# Editing a nanobody against a sigma factor region 4 protein

The target is an RNA polymerase sigma factor 70 region 4 type 2 domain-containing protein from Bacillota.

Target sequence: MVKGVRKQDFWVYDTYPCSKFSISVESIKVIIENEILYQALDMLSGKRLEIILLSYFVELTDKEIGKIMSIPKSSVQYNRNVALQQMRKMMEEYTKE

Starting nanobody, numbered sequentially: QVQLQESGGGLVMTGGSLRLSCAVSGRTDSNYAMAWFRQAPGKEREFVSGMNGAGDRTYSADSVKDRFTISRDKTKNTVYLQMNSLKPEDTAVYYCAAGYGAPGFLDRPGYRKTYWGQGTQVTVSS

Backbone model:
Amino acid sequence: MVKGVRKQDFWVYDTYPCSKFSISVESIKVIIENEILYQALDMLSGKRLEIILLSYFVELTDKEIGKIMSIPKSSVQYNRNVALQQMRKMMEEYTKE
Amino acid sequence: QVQLQESGGGLVMTGGSLRLSCAVSGRTDSNYAMAWFRQAPGKEREFVSGMNGAGDRTYSADSVKDRFTISRDKTKNTVYLQMNSLKPEDTAVYYCAAGYGAPGFLDRPGYRKTYWGQGTQVTVSS
Repeated sequence: MVKGVRKQDFWVYDTYPCSKFSISVESIKVIIENEILYQALDMLSGKRLEIILLSYFVELTDKEIGKIMSIPKSSVQYNRNVALQQMRKMMEEYTKE
Repeated sequence: QVQLQESGGGLVMTGGSLRLSCAVSGRTDSNYAMAWFRQAPGKEREFVSGMNGAGDRTYSADSVKDRFTISRDKTKNTVYLQMNSLKPEDTAVYYCAAGYGAPGFLDRPGYRKTYWGQGTQVTVSS
């Protein structure tokens, strides 16, 4: 199981924004400073949330994620794509007039 | 499109329990978060408890943690709020809400559409 949480962008070194959101699944904890991104991540199932955090915040490959989660690489790829689609749909709702 | 109707409110003594129900009808997106908010007279509306869109995580305000439990009956499209160990400060109109996003954020202004019930009064007396 992957441990640890990466800091956000390097601009976080100077100050944290007033709004900080923690999201966790399994042993992964990430601080999200974008409210819309936090909400998009929170709607995901635990399985898909874990895949997204490992892929984009821990920066593991689908193969590596598959080993950690004991599922085929193809299942990782499928669930990552579905998760991104769900997140995109939700984030687009915030931009409607 | 989506309609929410609360029920189960009423008068109860301090230390008592109530179960609120929120019936969801119309077209529902399986990704909608569900939440309970409450508003007491002269106070701002506040988050009470909620469930993420996937339905596998729940959240509660610190003031009601360990006393209130949110749950869902998928077969009836109904969300419940079990309220135990009620206190006079729990007196409020309780609202059910549904929409995209995190449950604690459903009352925020923005472009997303949040659906609200009409509210149900809960009164806790000494």

All structures and outcomes here are computed predictions, and none is a measurement.

## Step 1: p.Asn31Asp and p.Gly104Arg

The binder's Asn31, in CDR1, hydrogen-bonds to target Gln86, while Gly104 in CDR3 has no lasting contact. With both edits, predicted affinity falls sharply. No reliable pose emerges. Arginine may crowd the loop where glycine fits, but the two effects cannot be separated.

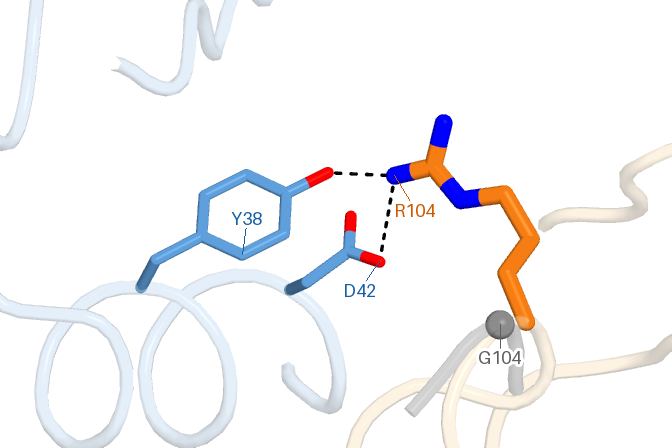
The p.Gly104Arg edit, with the old residue gray, the new orange, and target Tyr38 and Asp42 blue. Throughout, dashed lines are the polar contacts of just the one model drawn; the description keeps to bonds found in a majority of the models.

## Step 2: p.Tyr59Arg and p.Ala102Leu

Tyr59 in CDR2 packs against and hydrogen-bonds to target Asp42. Ala102 in CDR3 nestles against target Tyr38, Gln39 and Asp42, its backbone bonding to Gln39. The pair is predicted to be strongly deleterious. The binding mode becomes uncertain, perhaps because leucine overfills alanine's space, though Arg59 could also be responsible.

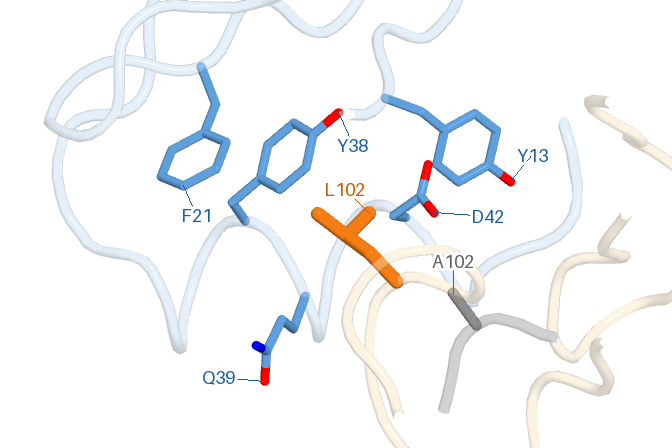
The p.Ala102Leu edit near target Tyr38, Gln39 and Asp42.

## Step 3: p.Ala102Ser

This edit adds a hydroxyl to the same alanine beside target Tyr38, Gln39 and Asp42. It is predicted to be neutral, and the starting design remains the incumbent. Serine hydrogen-bonds to Asp42, and the binder's Arg57 gains a salt bridge there. Lost side-chain packing against Tyr38 and Gln39 may offset these gains.

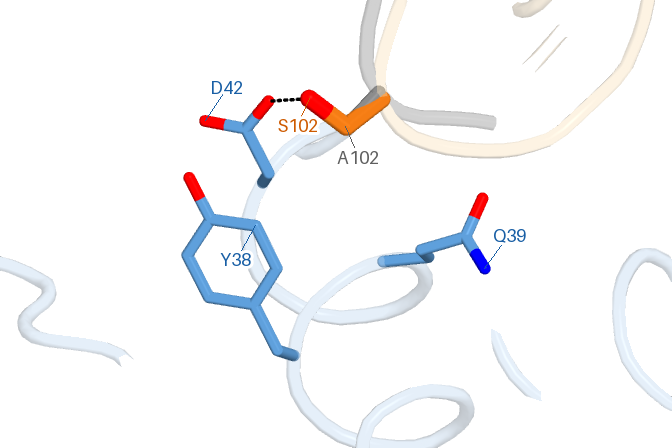
The p.Ala102Ser edit beside target Tyr38, Gln39 and Asp42.

## Step 4: p.Arg57Phe

Arg57 in CDR2 hydrogen-bonds to the backbone of target Asp42 and Leu44. The variant is predicted to bind far more weakly. It has no dependable pose, probably because a phenyl ring cannot donate hydrogen bonds to carbonyls where the helix ends.

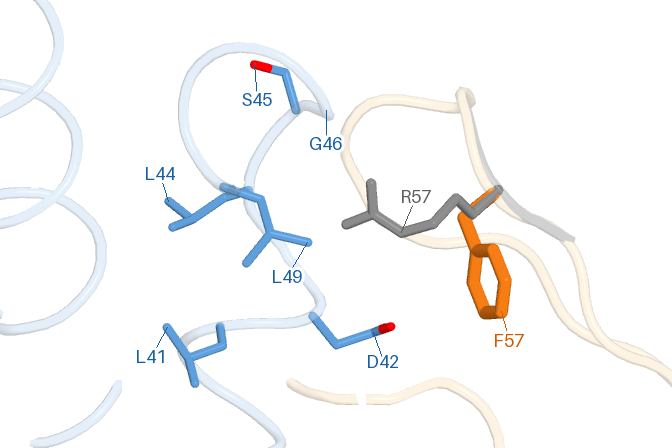
The p.Arg57Phe edit, overlaid on the incumbent's pose, near target Asp42 and Leu44.

## Step 5: p.Arg57His, p.Pro103Lys and p.Phe105Asp

Arg57 holds those backbone bonds, while in CDR3 Pro103 grazes target Asp42 and Phe105 rests against target Phe21, Glu35, Tyr38 and Gln39. The modelled interface deteriorates severely. No trustworthy pose remains. Histidine lacks arginine's reach, lysine loosens the loop, and aspartate brings negative charge near Glu35; any could contribute.

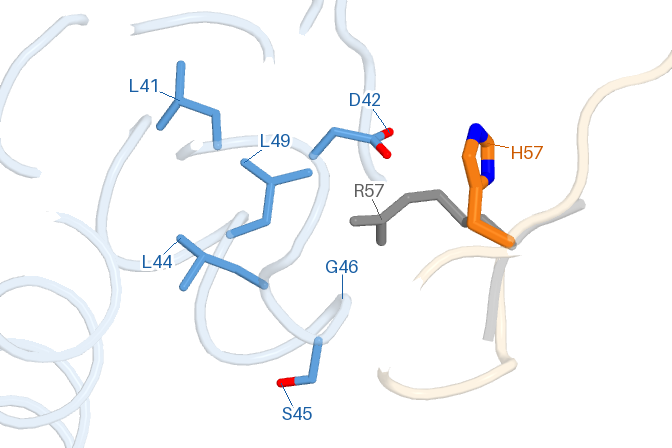
The p.Arg57His edit, overlaid on the incumbent's pose, near target Asp42 and Leu44.

## Step 6: p.Asn52Tyr and p.Tyr100Trp

Asn52 in CDR2 touches target Asp42 and bonds to its backbone. Tyr100 in CDR3 hydrogen-bonds to target Lys89 and packs against Met90 and Glu93. This variant is far inferior by the score. Its placement is unresolved, and either larger ring may be too bulky.

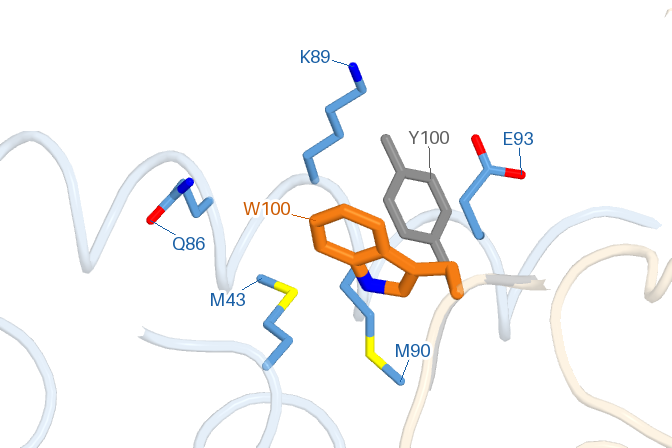
The p.Tyr100Trp edit, overlaid on the incumbent's pose, near target Lys89, Met90 and Glu93.

## Step 7: p.Ala102Ser, p.Tyr111Gly and p.Arg112Pro

Ala102 sits against target Tyr38, Gln39 and Asp42. Later in CDR3, Tyr111 and Arg112 both lean on target Tyr94, with Arg112 also hydrogen-bonding to it. Predicted affinity rises, and this becomes the incumbent.

Ser102 and Arg57 again engage the Asp42 side chain. Gly111 only brushes Tyr94, while Pro112 packs against Glu93 and Tyr94. Since serine alone was neutral, the gain probably needs one or both of the other edits, which may reshape the loop against the helix.

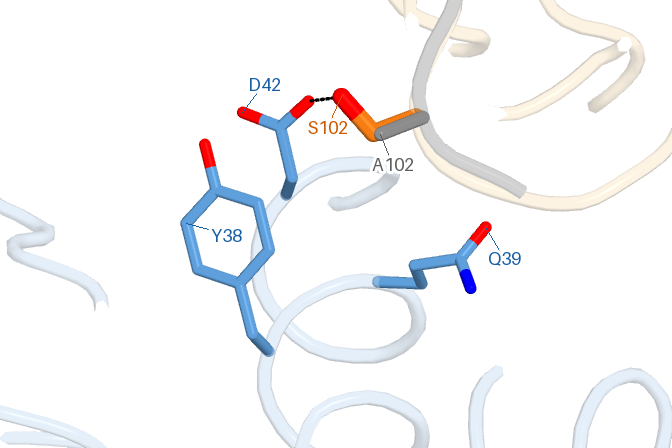
The p.Ala102Ser edit near target Tyr38, Gln39 and Asp42, with the old binder overlaid on the new pose.

## Step 8: p.Ala54Leu and p.Tyr59Asn

Ala54 in CDR2 contacts target Ser45 and shares a backbone hydrogen bond with Met43; Tyr59 engages target Asp42. The modelled interface improves, and both edits are carried forward.

The pose shifts. Leu54 packs against Ser45, and Asn59 makes no persistent contact. Binder residues Arg57, Tyr100 and Pro112 gain packing against target Gly46, Met43 and Met90, respectively. Several polar links disappear, including binder Asp29 to target Lys89 and binder Asn31 to target Gln86. Better nonpolar packing may outweigh them, though neither edit can be credited alone.

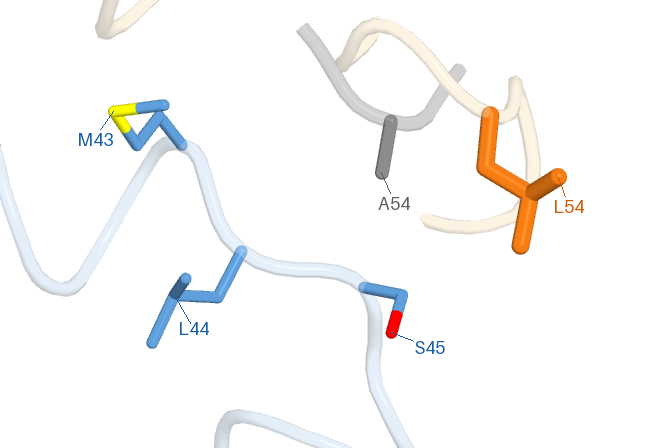
The p.Ala54Leu edit beside target Met43, Leu44 and Ser45.

## Step 9: p.Asn31Asp

In the shifted pose, Asn31 has no stable partner on the target. The variant is predicted to bind more tightly and becomes the incumbent. Asp31 only skims target Gln86, so the contacts do not explain the gain. The result casts suspicion on Arg104 in step 1, although the background differed.

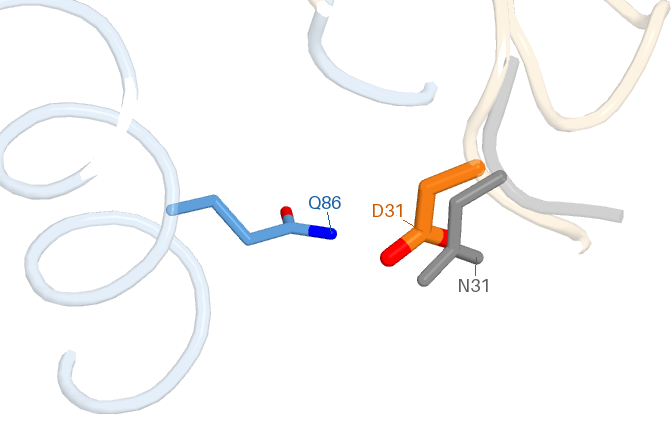
The p.Asn31Asp edit near target Gln86.

## Step 10: p.Asp31Asn, p.Ser102Ala and p.Gly110Asn

Asp31 lies lightly against target Gln86, and Ser102 packs against target Gln39 and Asp42, hydrogen-bonding to the latter. Gly110 in CDR3 grazes target Glu93 and Tyr94. Together the edits are predicted to be highly deleterious. No pose is convincing. Asn31 and Ala102 both occur in earlier bound models, which points tentatively to Asn110.

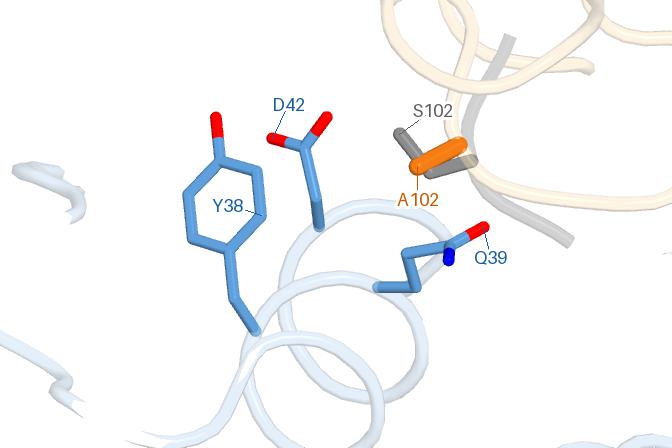
The p.Ser102Ala edit near target Tyr38, Gln39 and Asp42.

## Step 11: p.Gly53Ser and p.Gly110Ile

Gly53 in CDR2 makes marginal contact with target Met43, as Gly110 does with target Glu93 and Tyr94. Predicted affinity falls steeply. The complex is poorly defined. Either glycine may provide clearance or a backbone conformation that other residues disfavor.

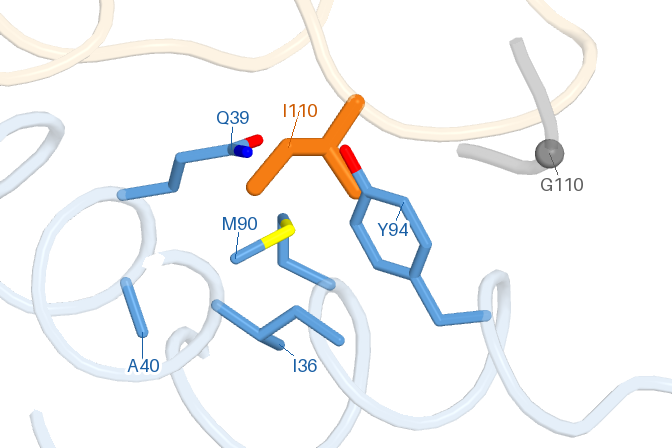
The p.Gly110Ile edit, overlaid on the incumbent's pose, near target Gln39, Met90 and Tyr94.

## Step 12: p.Tyr100Val and p.Ser102Thr

Tyr100 now covers target Met43, Lys89 and Met90, while Ser102 bonds to target Asp42. By the score, the variant is greatly inferior. It lacks a reliable pose. Valine probably cannot span the methionines, and threonine's extra methyl may crowd its site.

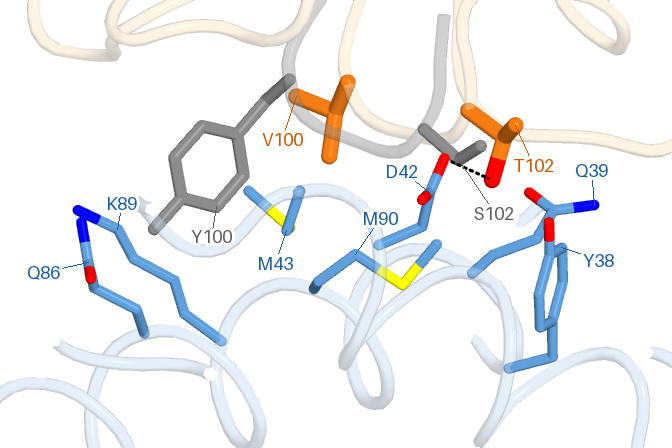
The p.Tyr100Val and p.Ser102Thr edits near target Asp42, Met43, Lys89 and Met90.

## Step 13: p.Gly101Ala and p.Gly111Ile

In CDR3, Gly101 brushes target Met43 and Met90, and Gly111 brushes target Glu93 and Tyr94. Much weaker binding is predicted. The binder finds no clear placement. Position 111 once held tyrosine, so bulk there is an incomplete explanation; branching at 111 or a methyl at 101 may disturb the present loop.

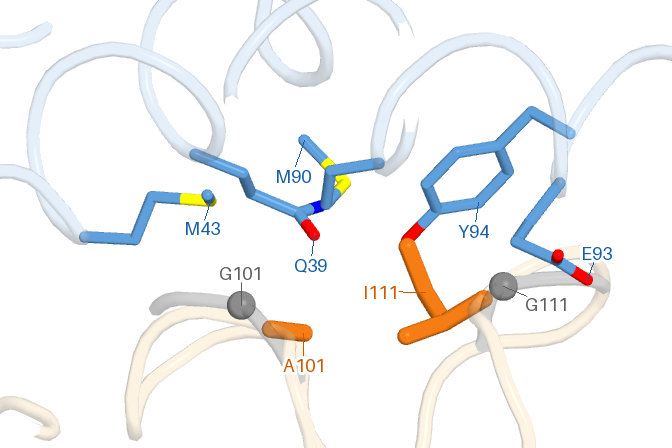
The p.Gly101Ala and p.Gly111Ile edits, overlaid on the incumbent's pose, near target Met43, Met90 and Tyr94.

## Step 14: p.Ser102Tyr and p.Arg108His

Ser102 fits against target Gln39 and Asp42, and Arg108 in CDR3 forms a salt bridge with target Glu35. The modelled interface deteriorates drastically. No credible pose survives. Tyrosine may be too large, and the shorter, mostly uncharged histidine is unlikely to keep the bridge.

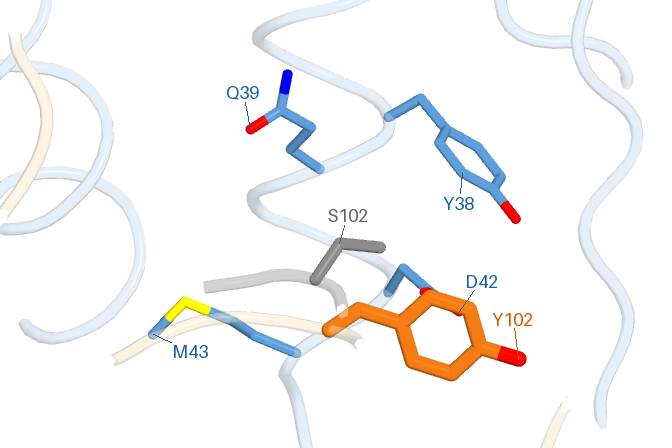
The p.Ser102Tyr edit, overlaid on the incumbent's pose, near target Tyr38, Gln39 and Asp42.

## Step 15: p.Gly110Ser

Gly110, at the edge of target Glu93 and Tyr94, is edited alone. Predicted affinity falls, though less than with the earlier sets involving this position. Ser110 skims target Tyr94 and Glu97, and the binder's Pro112 gains packing against Tyr94. These contacts do not explain the loss, but all three replacements at 110 are consistent with a loop that prefers glycine.

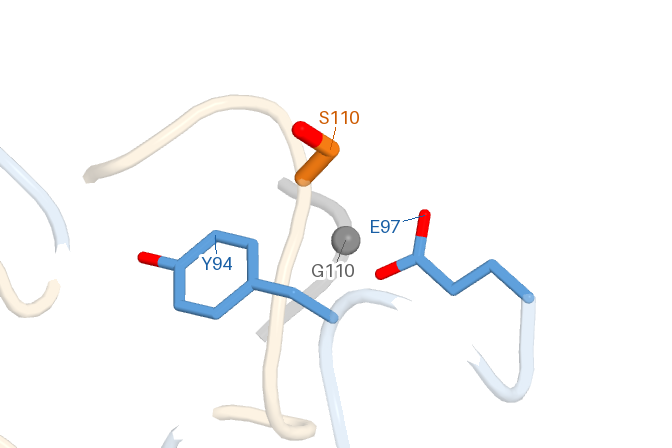
The p.Gly110Ser edit near target Tyr94 and Glu97.

## Step 16: p.Ser102Gln

Ser102 contacts target Gln39 and offers its hydroxyl to Asp42. With glutamine, the design is predicted to bind far more weakly. The pose becomes indeterminate. Glutamine can also donate hydrogen bonds, so size is the likely problem, in keeping with the leucine, threonine and tyrosine variants.

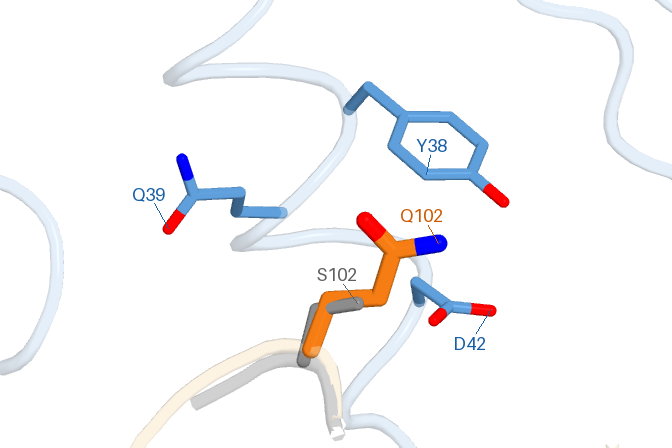
The p.Ser102Gln edit, overlaid on the incumbent's pose, near target Tyr38, Gln39 and Asp42.

## Step 17: p.Phe105Lys

Phe105 lies against target Phe21, Glu35, Tyr38 and Gln39. The edit is predicted to be strongly deleterious. Lys105 keeps contact with Phe21 and Gln39 but loses Tyr38. It forms a salt bridge with Glu35, while the binder's Arg108 loses its own and hydrogen-bonds to Gln39. The edit apparently sacrifices aromatic packing merely to exchange one bridge for another.

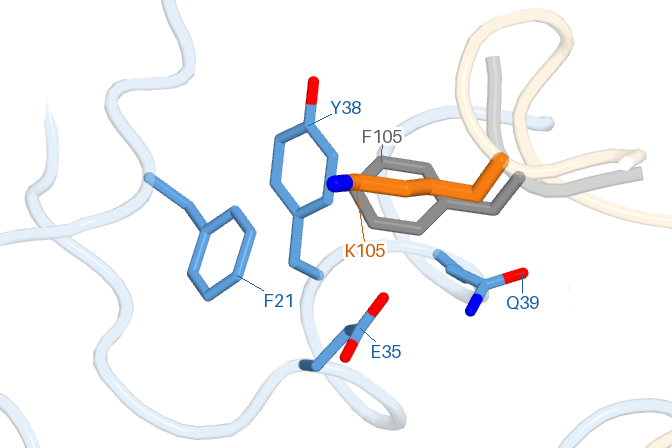
The p.Phe105Lys edit among target Phe21, Glu35, Tyr38 and Gln39.

## The resulting design

The best design comes from step 9 and carries p.Asn31Asp, p.Ala54Leu, p.Tyr59Asn, p.Ala102Ser, p.Tyr111Gly and p.Arg112Pro. It is predicted to bind far more tightly than the start, with moderate confidence in the modelled interface.

Final sequence: QVQLQESGGGLVMTGGSLRLSCAVSGRTDSDYAMAWFRQAPGKEREFVSGMNGLGDRTNSADSVKDRFTISRDKTKNTVYLQMNSLKPEDTAVYYCAAGYGSPGFLDRPGGPKTYWGQGTQVTVSS

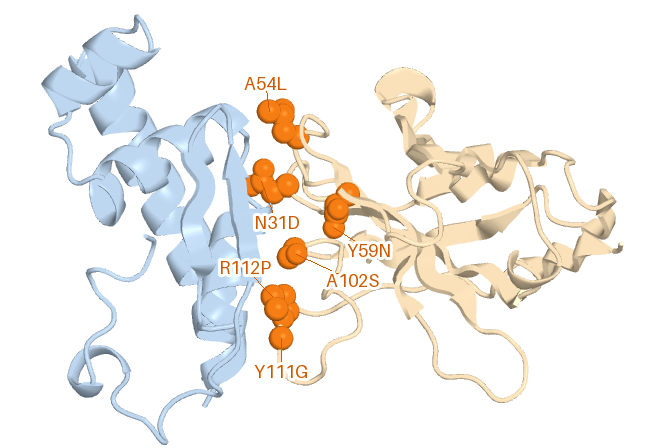
The final complex, with the target pale blue, the binder pale orange, and side chains that differ from the start as orange spheres.

## What this target wants

The predictions favor polar partners around target Asp42. Binder Arg57 pairs with its charge and bonds to the backbone of Asp42 and Leu44, while position 102 needs a very small residue, serine or, in the starting background, alanine. Binder Asn52, Leu54 and Asp56 line the adjoining target stretch from Leu44 to Gly46.

On either side, the models favor aromatic packing: binder Phe105 against target Phe21 and Tyr38, and binder Tyr100 across target Met43, Lys89 and Met90. Binder Arg108 supplies a long cation for target Glu35, and Pro112 a compact surface for target Met90 and Glu93. Aspartate is preferred at binder position 31, for unclear reasons.

The clearest edits to avoid in the binder, by these predictions, are enlarging residue 102 beyond serine, removing the hydrogen-bond donors at 57, putting charge at 105 and replacing Gly110. Glycines 53, 101, 104 and 111 also seem worth keeping, although their replacements were tested only alongside other edits.